The target was R02472, an uncharacterized protein from Rhizobium meliloti, and the sequence used may be just one domain of it. The site was a mostly helical surface mixing hydrophobic and acidic side chains, together with the nearby C-terminal tail. The binder was a nanobody.

Target sequence: MRAAAPALSLLLCCTAPANAQQPEPDCRKAVSQMDLNICADQDYRAADAELNKTYRLVVAAMQATDKELGDIDAAYAGALEALKKAQRAWIGYRDGQCELAGFEARGGSMEPMLVSGCLAELTRKRTAELKELMESAEN

Starting nanobody: QLQLVESGGGLVQAGGSMRLSCAASRNIGNLLVGWHRQAPGKQRELVAKIYRDRTKEADSVKGRFTISRDNTKNTVYLQMNSLKVEDTAVYYCAAKKLFSPESYWGQGTQVTVSS

Backbone model:
């Protein structure tokens, strides 16, 4: 006579985030297309981090301006909403333009590098544009 | 560089009137301009501000003080009526470009209200 005890399988639901274990190349020495793709993506992620930092500062400046002007006249507020609208449109432009830039090597191993390089370049240009909004009126 | 020069301060009896002027070295039509004051031992506080043709006065001076400007003279005014002893302070003019964290400040002018 078999008595099968039900094994209470405590599925330890692994709630820990899955970490992608990818050894990163030394980008000073990258020569393979795979390493060049990784390094171009790292450059984009660095540019994106600087944009996000700059964007938070500009949001604070627009919030402060909307408070100061809105206190005088509510019709003068709206800088933050205009900034958000501009940023949403710019993201759509960036993504489409850089997808197009990758088409020079469509279906090849170079395509991801071309996309990431475009993303980094446009992202740095956008960061510079946003910094100019906060420059003081010296003259 | 933008320079601001206040004038018109001095000694006045309570209940009196006085007009302060803030002369700018160049056009300020696109700037947010304000009058601030600092009484002895107190923090500097906003008194009134102007942007374009719109104004806001602090509640403590509303109905007694009026900010205005003359763009042909690059000058902002603070008309002070029904002055009280608690209005005694150094009055400063300040201007800033929108979105800029920095303001340009004048040197200040003393207003003393005697009872």
């Amino acid at each position: 006579m078999r008595a099968a005890a039900p094994a209470l399988s405590l599925l330890l639901c692994c709630t820990a985030p899955a970490n992608a274990q990818q050894p990163e190349p030394d980008c000073r020495k990258a020569v393979s297309q795979m390493d060049l793709n990784i390094c171009a993506d790292q450059d984009y992620r660095a540019a994106d981090a600087e944009l996000n930092k700059t964007y938070r500062l500009v949001v604070a400046a627009m919030q402060a301006t909307d408070k100061e002007l809105g206190d005088i006249d509510a019709a003068y507020a709206g800088a933050l909403e205009a900034l958000k609208k501009a940023q949403r449109a710019w993201i759509g432009y960036r993504d489409g333009q850089c997808e197009l830039a990758g088409f020079e090597a469509r279906g090849g191993s170079m395509e991801p590098m071309l996309v990431s390089g475009c993303l980094a370049e446009l992202t740095r240009k956008r960061t510079a544009e946003l910094k100019e909004l906060m420059e003081s009126a010296e003259n | 560089q933008l320079q601001l020069v206040e004038s018109g301060g001095g000694l006045v009896q309570a209940g009196g009137s006085m007009r302060l002027s803030c002369a700018a070295s160049r056009n300020i039509g696109n700037l947010l301009v304000g009058w601030h004051r600092q009484a002895p031992g107190k923090q500097r506080e906003l008194v009134a501000k102007i942007y374009r043709d719109r104004t806001k006065e602090a509640d403590s001076v509303k109905g007694r003080f009026t900010i205005s400007r003359d763009n042909t003279k690059n000058t902002v005014y603070l008309q002070m009526n029904s002055l009280k002893v608690e209005d005694t302070a150094v009055y400063y003019c300040a201007a800033k470009k929108l979105f800029s964290p920095e303001s340009y400040w004048g040197q200040g002018t003393q207003v003393t209200v005697s009872s």

All structures and binding effects here were computed rather than measured, so they may be mistaken. Numbering runs sequentially along each chain, not by an antibody scheme. Each variant was made from, and compared with, the best design so far, called the working design.

## Variant 1: K56T

K56T, in CDR2, had a neutral predicted effect and was not kept. The binder's Lys56 had rested against target Asp71 and Ile72, forming a salt bridge with Asp71. The shorter, uncharged threonine only grazed them. That bridge therefore looked dispensable, as ion pairs often are when water can compete for the charges.

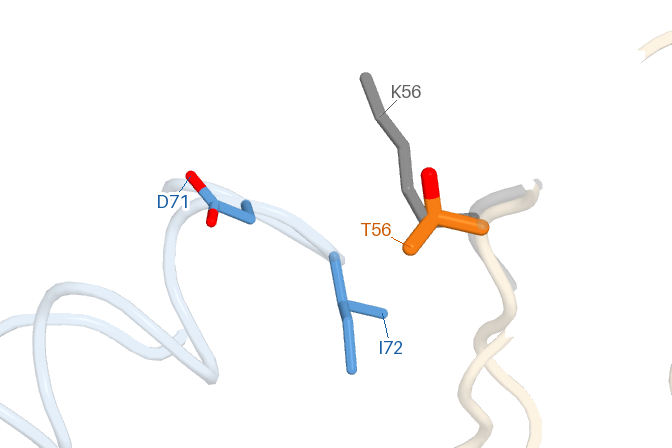
K56T beside target Asp71 and Ile72, with the old side chain in gray, the new one in orange and target residues in blue. Only one of the repeated predictions is pictured each time, with dashes for its possible hydrogen bonds; only those that persist from model to model count as bonds in the text.

## Variant 2: F99L

In CDR3, F99L was expected neither to help nor to hurt, so Phe99 stayed. Its ring had lain against target Met62, Thr65 and Ala79, with a backbone hydrogen bond to Thr65. Leucine kept only Met62 from that set but reached target Leu133, perhaps trading one hydrophobic fit for another of similar value.

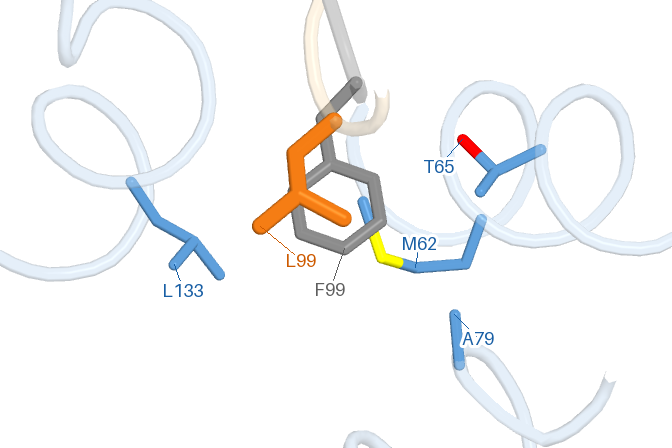
F99L with target Met62, Thr65, Ala79 and Leu133.

## Variant 3: K49L+K56N+K97H

The predicted effect of K49L+K56N+K97H was strongly negative, and the variant was dropped. In CDR2, Lys49 had hydrogen-bonded to the backbone of target Glu68, and both it and Lys56 had paired with Asp71 and touched Ile72. Lys97, in CDR3, had only brushed the target's tail.

The variant could not be placed reliably on the target, leaving no new contacts to inspect. Since Lys56 had already proved replaceable, losing Lys49, or both charges near Asp71 together, was a plausible cause, though no substitution was isolated.

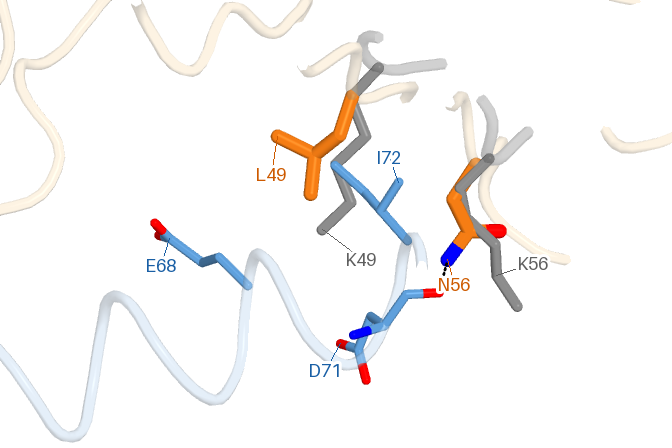
K49L and K56N with target Glu68, Asp71 and Ile72.

## Variant 4: R26Y+R54F+Y104T

R26Y+R54F+Y104T, one substitution in each CDR, left the prediction about level and was set aside. Arg26 and Tyr104 had both hydrogen-bonded to the backbone of target Ala137. Tyr26 found no lasting partner, while Thr104 bonded to target Glu138. Phe54 preserved the arginine's packing against target Ile72 and Tyr76 but could not form its salt bridge with Asp73. New contacts from binder Leu2 and Leu31 to Ala137 may have offset the losses.

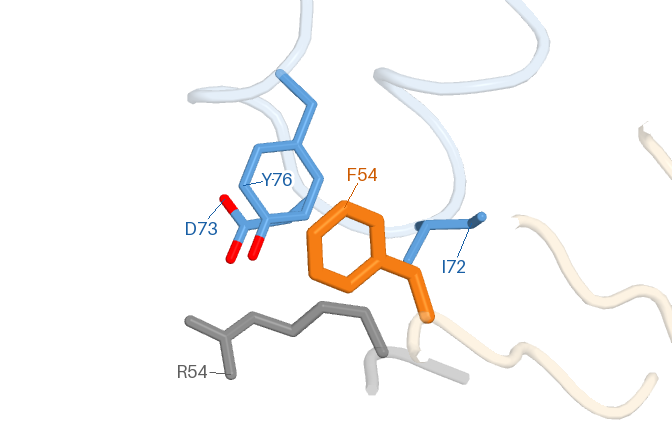
R54F with target Ile72, Asp73 and Tyr76.

## Variant 5: T55V

No real change was predicted for T55V in CDR2, and Thr55 remained. Valine replaces threonine's hydroxyl with a methyl group in much the same shape. Both residues only skimmed target Ile72, so the added hydrophobicity probably had little to act on.

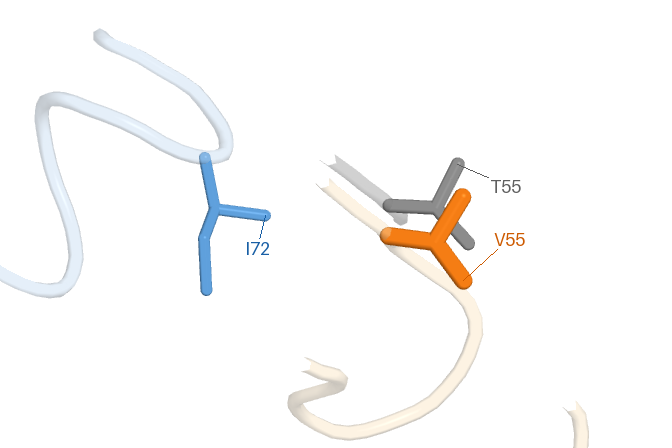
T55V next to target Ile72.

## Variant 6: Y51F+K56Y+S100A

Taken together, Y51F+K56Y+S100A had a neutral predicted effect and were not carried forward. In CDR2, Phe51 sat against target Leu69 and Tyr76 just as tyrosine had, suggesting that the ring mattered more than the hydroxyl. Tyr56 still covered target Asp71 and Ile72, without the salt bridge. In CDR3, Ala100 was small like the serine it replaced and hardly reached the target around Met134.

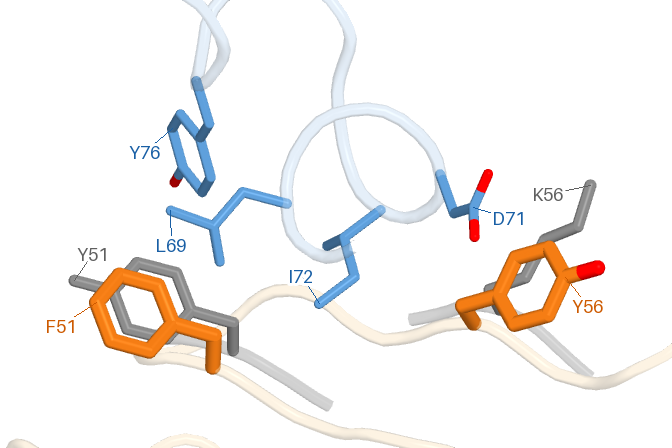
Y51F and K56Y with target Leu69, Asp71, Ile72 and Tyr76.

## Variant 7: F99W

F99W was expected to make little difference, and the working design stood. The larger ring retained target Met62, Thr65 and Ala79 and added Leu133, but the backbone hydrogen bond to Thr65 disappeared. With leucine, phenylalanine and tryptophan all faring alike, this patch seemed to accept hydrophobic side chains of quite different sizes.

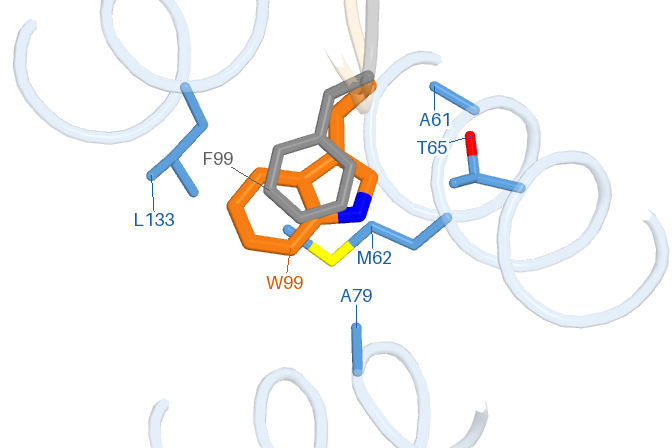
F99W with target Ala61, Met62, Thr65, Ala79 and Leu133.

## Variant 8: S100I

S100I was expected to help slightly, and it entered the working design. Serine had made only glancing contact with target Met134 and Ser136, whereas isoleucine settled against Met134 and Glu135, where the helix gives way to the tail. A larger nonpolar side chain probably spanned a gap that serine and alanine left open. Elsewhere, binder Arg26 lost its hydrogen bond to the backbone of target Ala137.

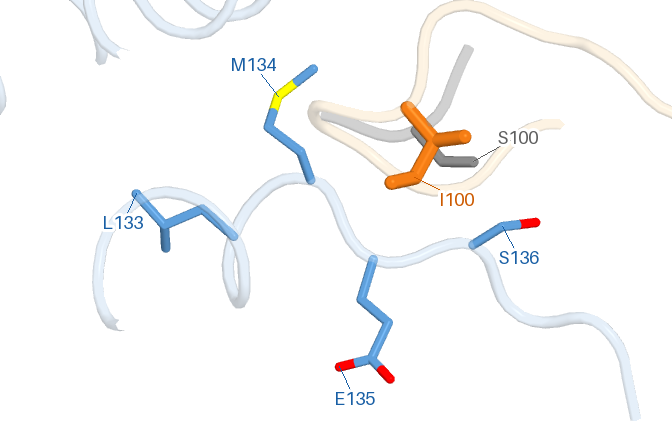
S100I with target Leu133, Met134, Glu135 and Ser136.

## Variant 9: Y51F+R52Q+R54K

The predicted effect of Y51F+R52Q+R54K was positive, and all three CDR2 substitutions were kept. Phe51 held the tyrosine's contacts with target Leu69 and Tyr76, and Gln52, like the arginine before it, only grazed Tyr76. Lys54 stayed on Tyr76 and lay against target Asp73, where Arg54 had formed a salt bridge.

The unchanged binder residue Asp53 gained a hydrogen bond to Tyr76. The loop as a whole may have fitted better around that tyrosine, but the gain could not be assigned to any one substitution.

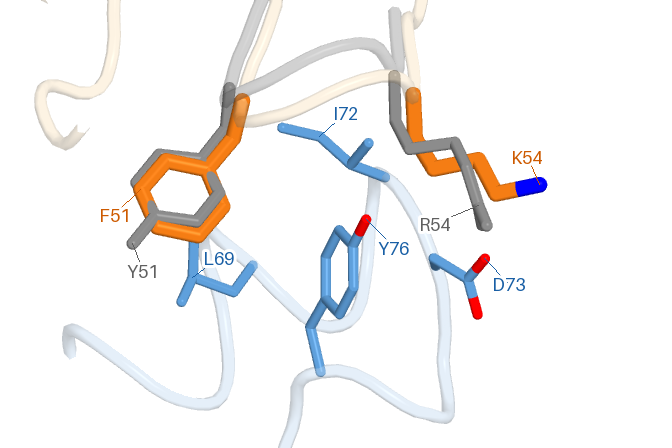
R54K and Y51F with target Leu69, Ile72, Asp73 and Tyr76.

## Variant 10: L98I

With L98I in CDR3, the prediction hardly moved, so leucine stayed. Leu98 had touched both Thr65 and Leu69 on the target helix, while isoleucine, which branches closer to the backbone, kept only Leu69. Contacts gained nearby, including binder Leu32 against Leu69, may have made up the difference.

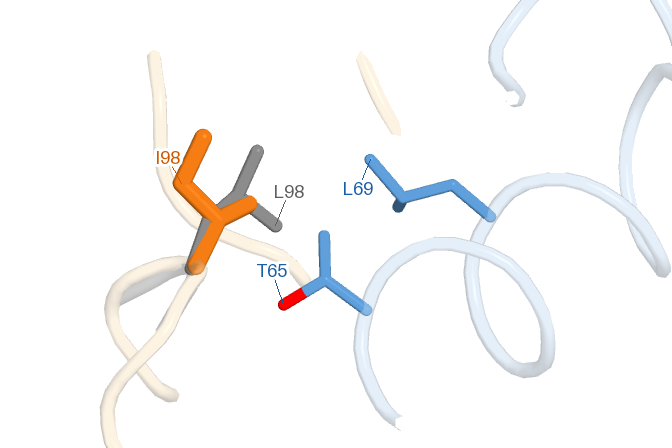
L98I with target Thr65 and Leu69.

## Variant 11: G29A+K56A+L98I

G29A+K56A+L98I was expected neither to help nor to hurt and was not adopted. Position 29, in CDR1, had no stable target contact as either residue. Ala56 gave up target Asp71 but still touched Ile72, and Ile98 again lost Thr65. The hydrogen bond from binder Asp53 to target Tyr76 vanished while one from binder Lys97 to target Ser136 appeared, possibly an even exchange.

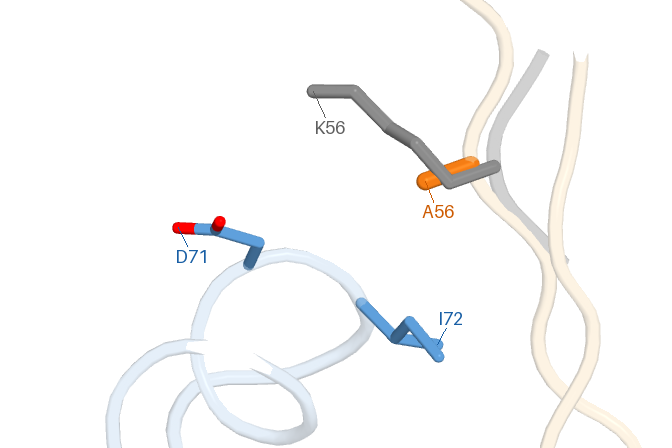
K56A with target Asp71 and Ile72.

## Variant 12: L31M+V33A+T55S+E57Y

The predicted effect of L31M+V33A+T55S+E57Y was negligible, leaving the working design as it was. Positions 31 and 33 in CDR1 and 57 in CDR2 made no persistent contact with the target before or after. Ser55 brushed target Ile72 as threonine had. These side chains probably lay too far from the core of the interface to matter much.

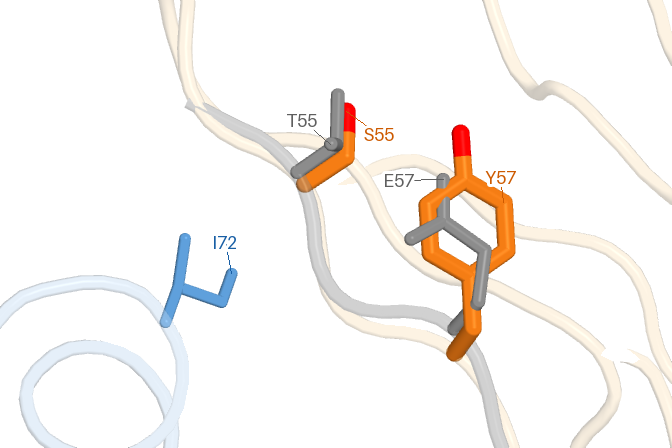
T55S and E57Y with target Ile72.

## Variant 13: V33A+K56A+L98I+E102D

V33A+K56A+L98I+E102D came out about even in the prediction and was passed over. Ala56 again kept target Ile72 without the bridge to Asp71, and Ile98 kept Leu69 without Thr65. Binder positions 33 and 102 had no regular partner on the target in either form. Binder Gln1 picked up the target's terminal Asn139, with no evident net benefit.

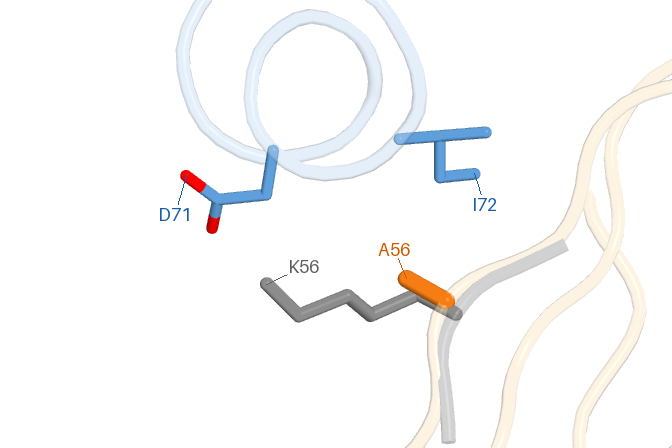
K56A beside target Asp71 and Ile72.

## Variant 14: Y104K

For Y104K, at the end of CDR3, the predicted effect was neutral, and tyrosine was retained. Tyr104 had been hydrogen-bonding to target Glu138 in the working design. Lysine formed no lasting contact despite its complementary charge, and binder Gln1 engaged Glu138 instead. The tail appeared to switch partners at little cost.

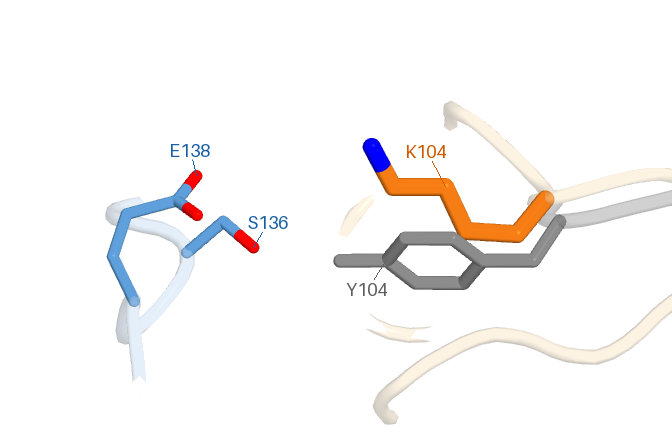
Y104K with target Ser136 and Glu138.

## Variant 15: K96F

K96F, in CDR3, was expected to hurt and was rejected. Lys96 had formed a salt bridge with target Glu68, while phenylalanine lay against Ala64, Thr65 and Glu68. Binder Lys49 took over the bridge but lost its hydrogen bond to the Glu68 backbone, and binder Ile100 lost touch with target Glu135.

The Lys96 bridge had also lapsed in several neutral variants, so its loss alone was an unlikely explanation. More probably, the cost came from setting a bulky nonpolar ring against a carboxylate and disturbing neighboring contacts.

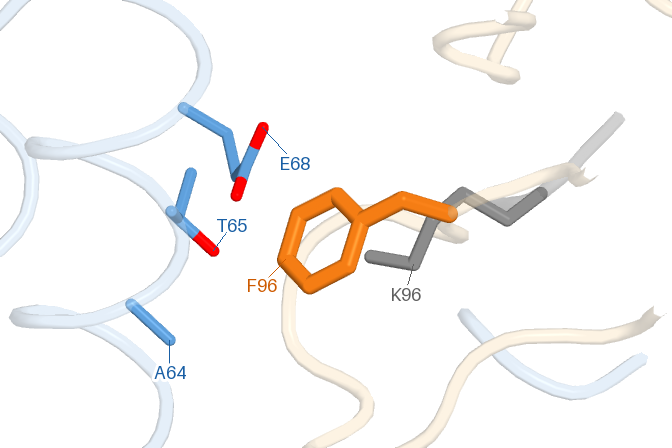
K96F with target Ala64, Thr65 and Glu68.

## Variant 16: L31M+T55S+K56A+P101A

L31M+T55S+K56A+P101A had a slightly positive predicted effect and was carried forward. Positions 31 and 101 lacked stable target contacts before and after, Ser55 still only skimmed target Ile72, and Ala56 kept Ile72 while losing Asp71. Binder Lys49 and Lys54 lost packing against target Asp71 and Asp73, respectively.

These contacts did not explain the gain. Only P101A had not appeared in a neutral variant, and removing a proline could have relaxed CDR3, but it was never tested alone.

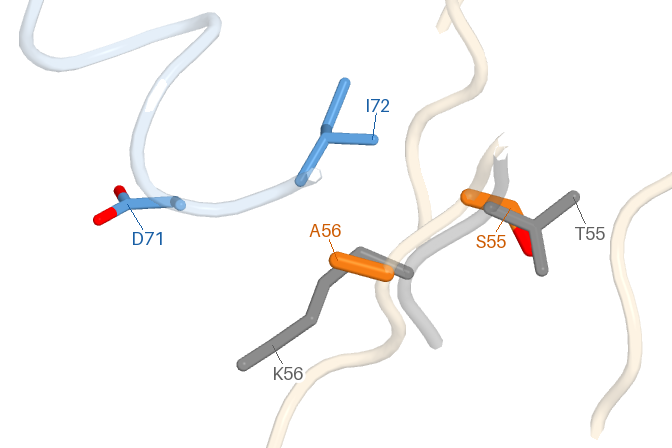
K56A and T55S with target Asp71 and Ile72.

## The resulting design

Variant 16 was the best overall, carrying L31M+Y51F+R52Q+R54K+T55S+K56A+S100I+P101A. Relative to the start, the combined predicted effect was strongly positive, although confidence in the modelled interface was only moderate.

Final nanobody: QLQLVESGGGLVQAGGSMRLSCAASRNIGNMLVGWHRQAPGKQRELVAKIFQDKSAEADSVKGRFTISRDNTKNTVYLQMNSLKVEDTAVYYCAAKKLFIAESYWGQGTQVTVSS

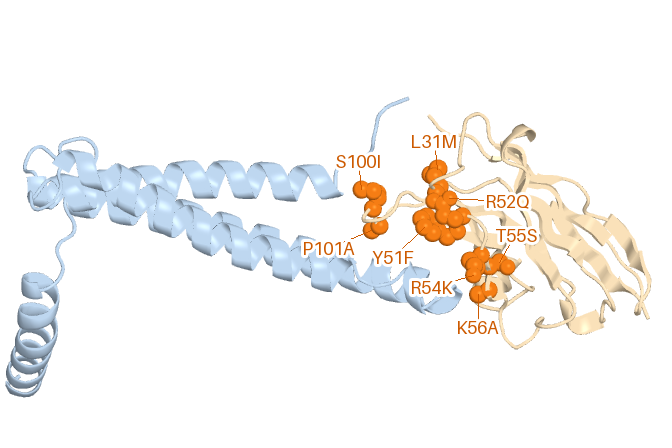
The whole final complex, with the target in pale blue, the binder in pale orange and side chains that differ from the start as orange spheres.

For this target, the predictions favored a hydrophobic center with positive charges around it. That center comprised an aromatic ring at binder position 51 against target Leu69 and Tyr76, an aliphatic residue at 98 against Leu69, and a sizable hydrophobe at 99 against Met62. Isoleucine at 100 extended it to target Met134 and was the only substitution predicted to help on its own.

Around that center, the favored design paired binder Lys49 with target Asp71, Lys54 with Asp73 and Lys96 with Glu68, while binder Asp53 hydrogen-bonded to Tyr76. Phe51, Gln52 and Lys54 were favored as a set. Binder positions 55, 56 and 104 tolerated varied side chains, and reshuffling polar contacts with the target's tail brought little. The changes to avoid, as far as the predictions went, were nonpolar replacements for the lysines facing target Glu68: Lys96, which was tested alone, and probably Lys49, which was changed only in combination.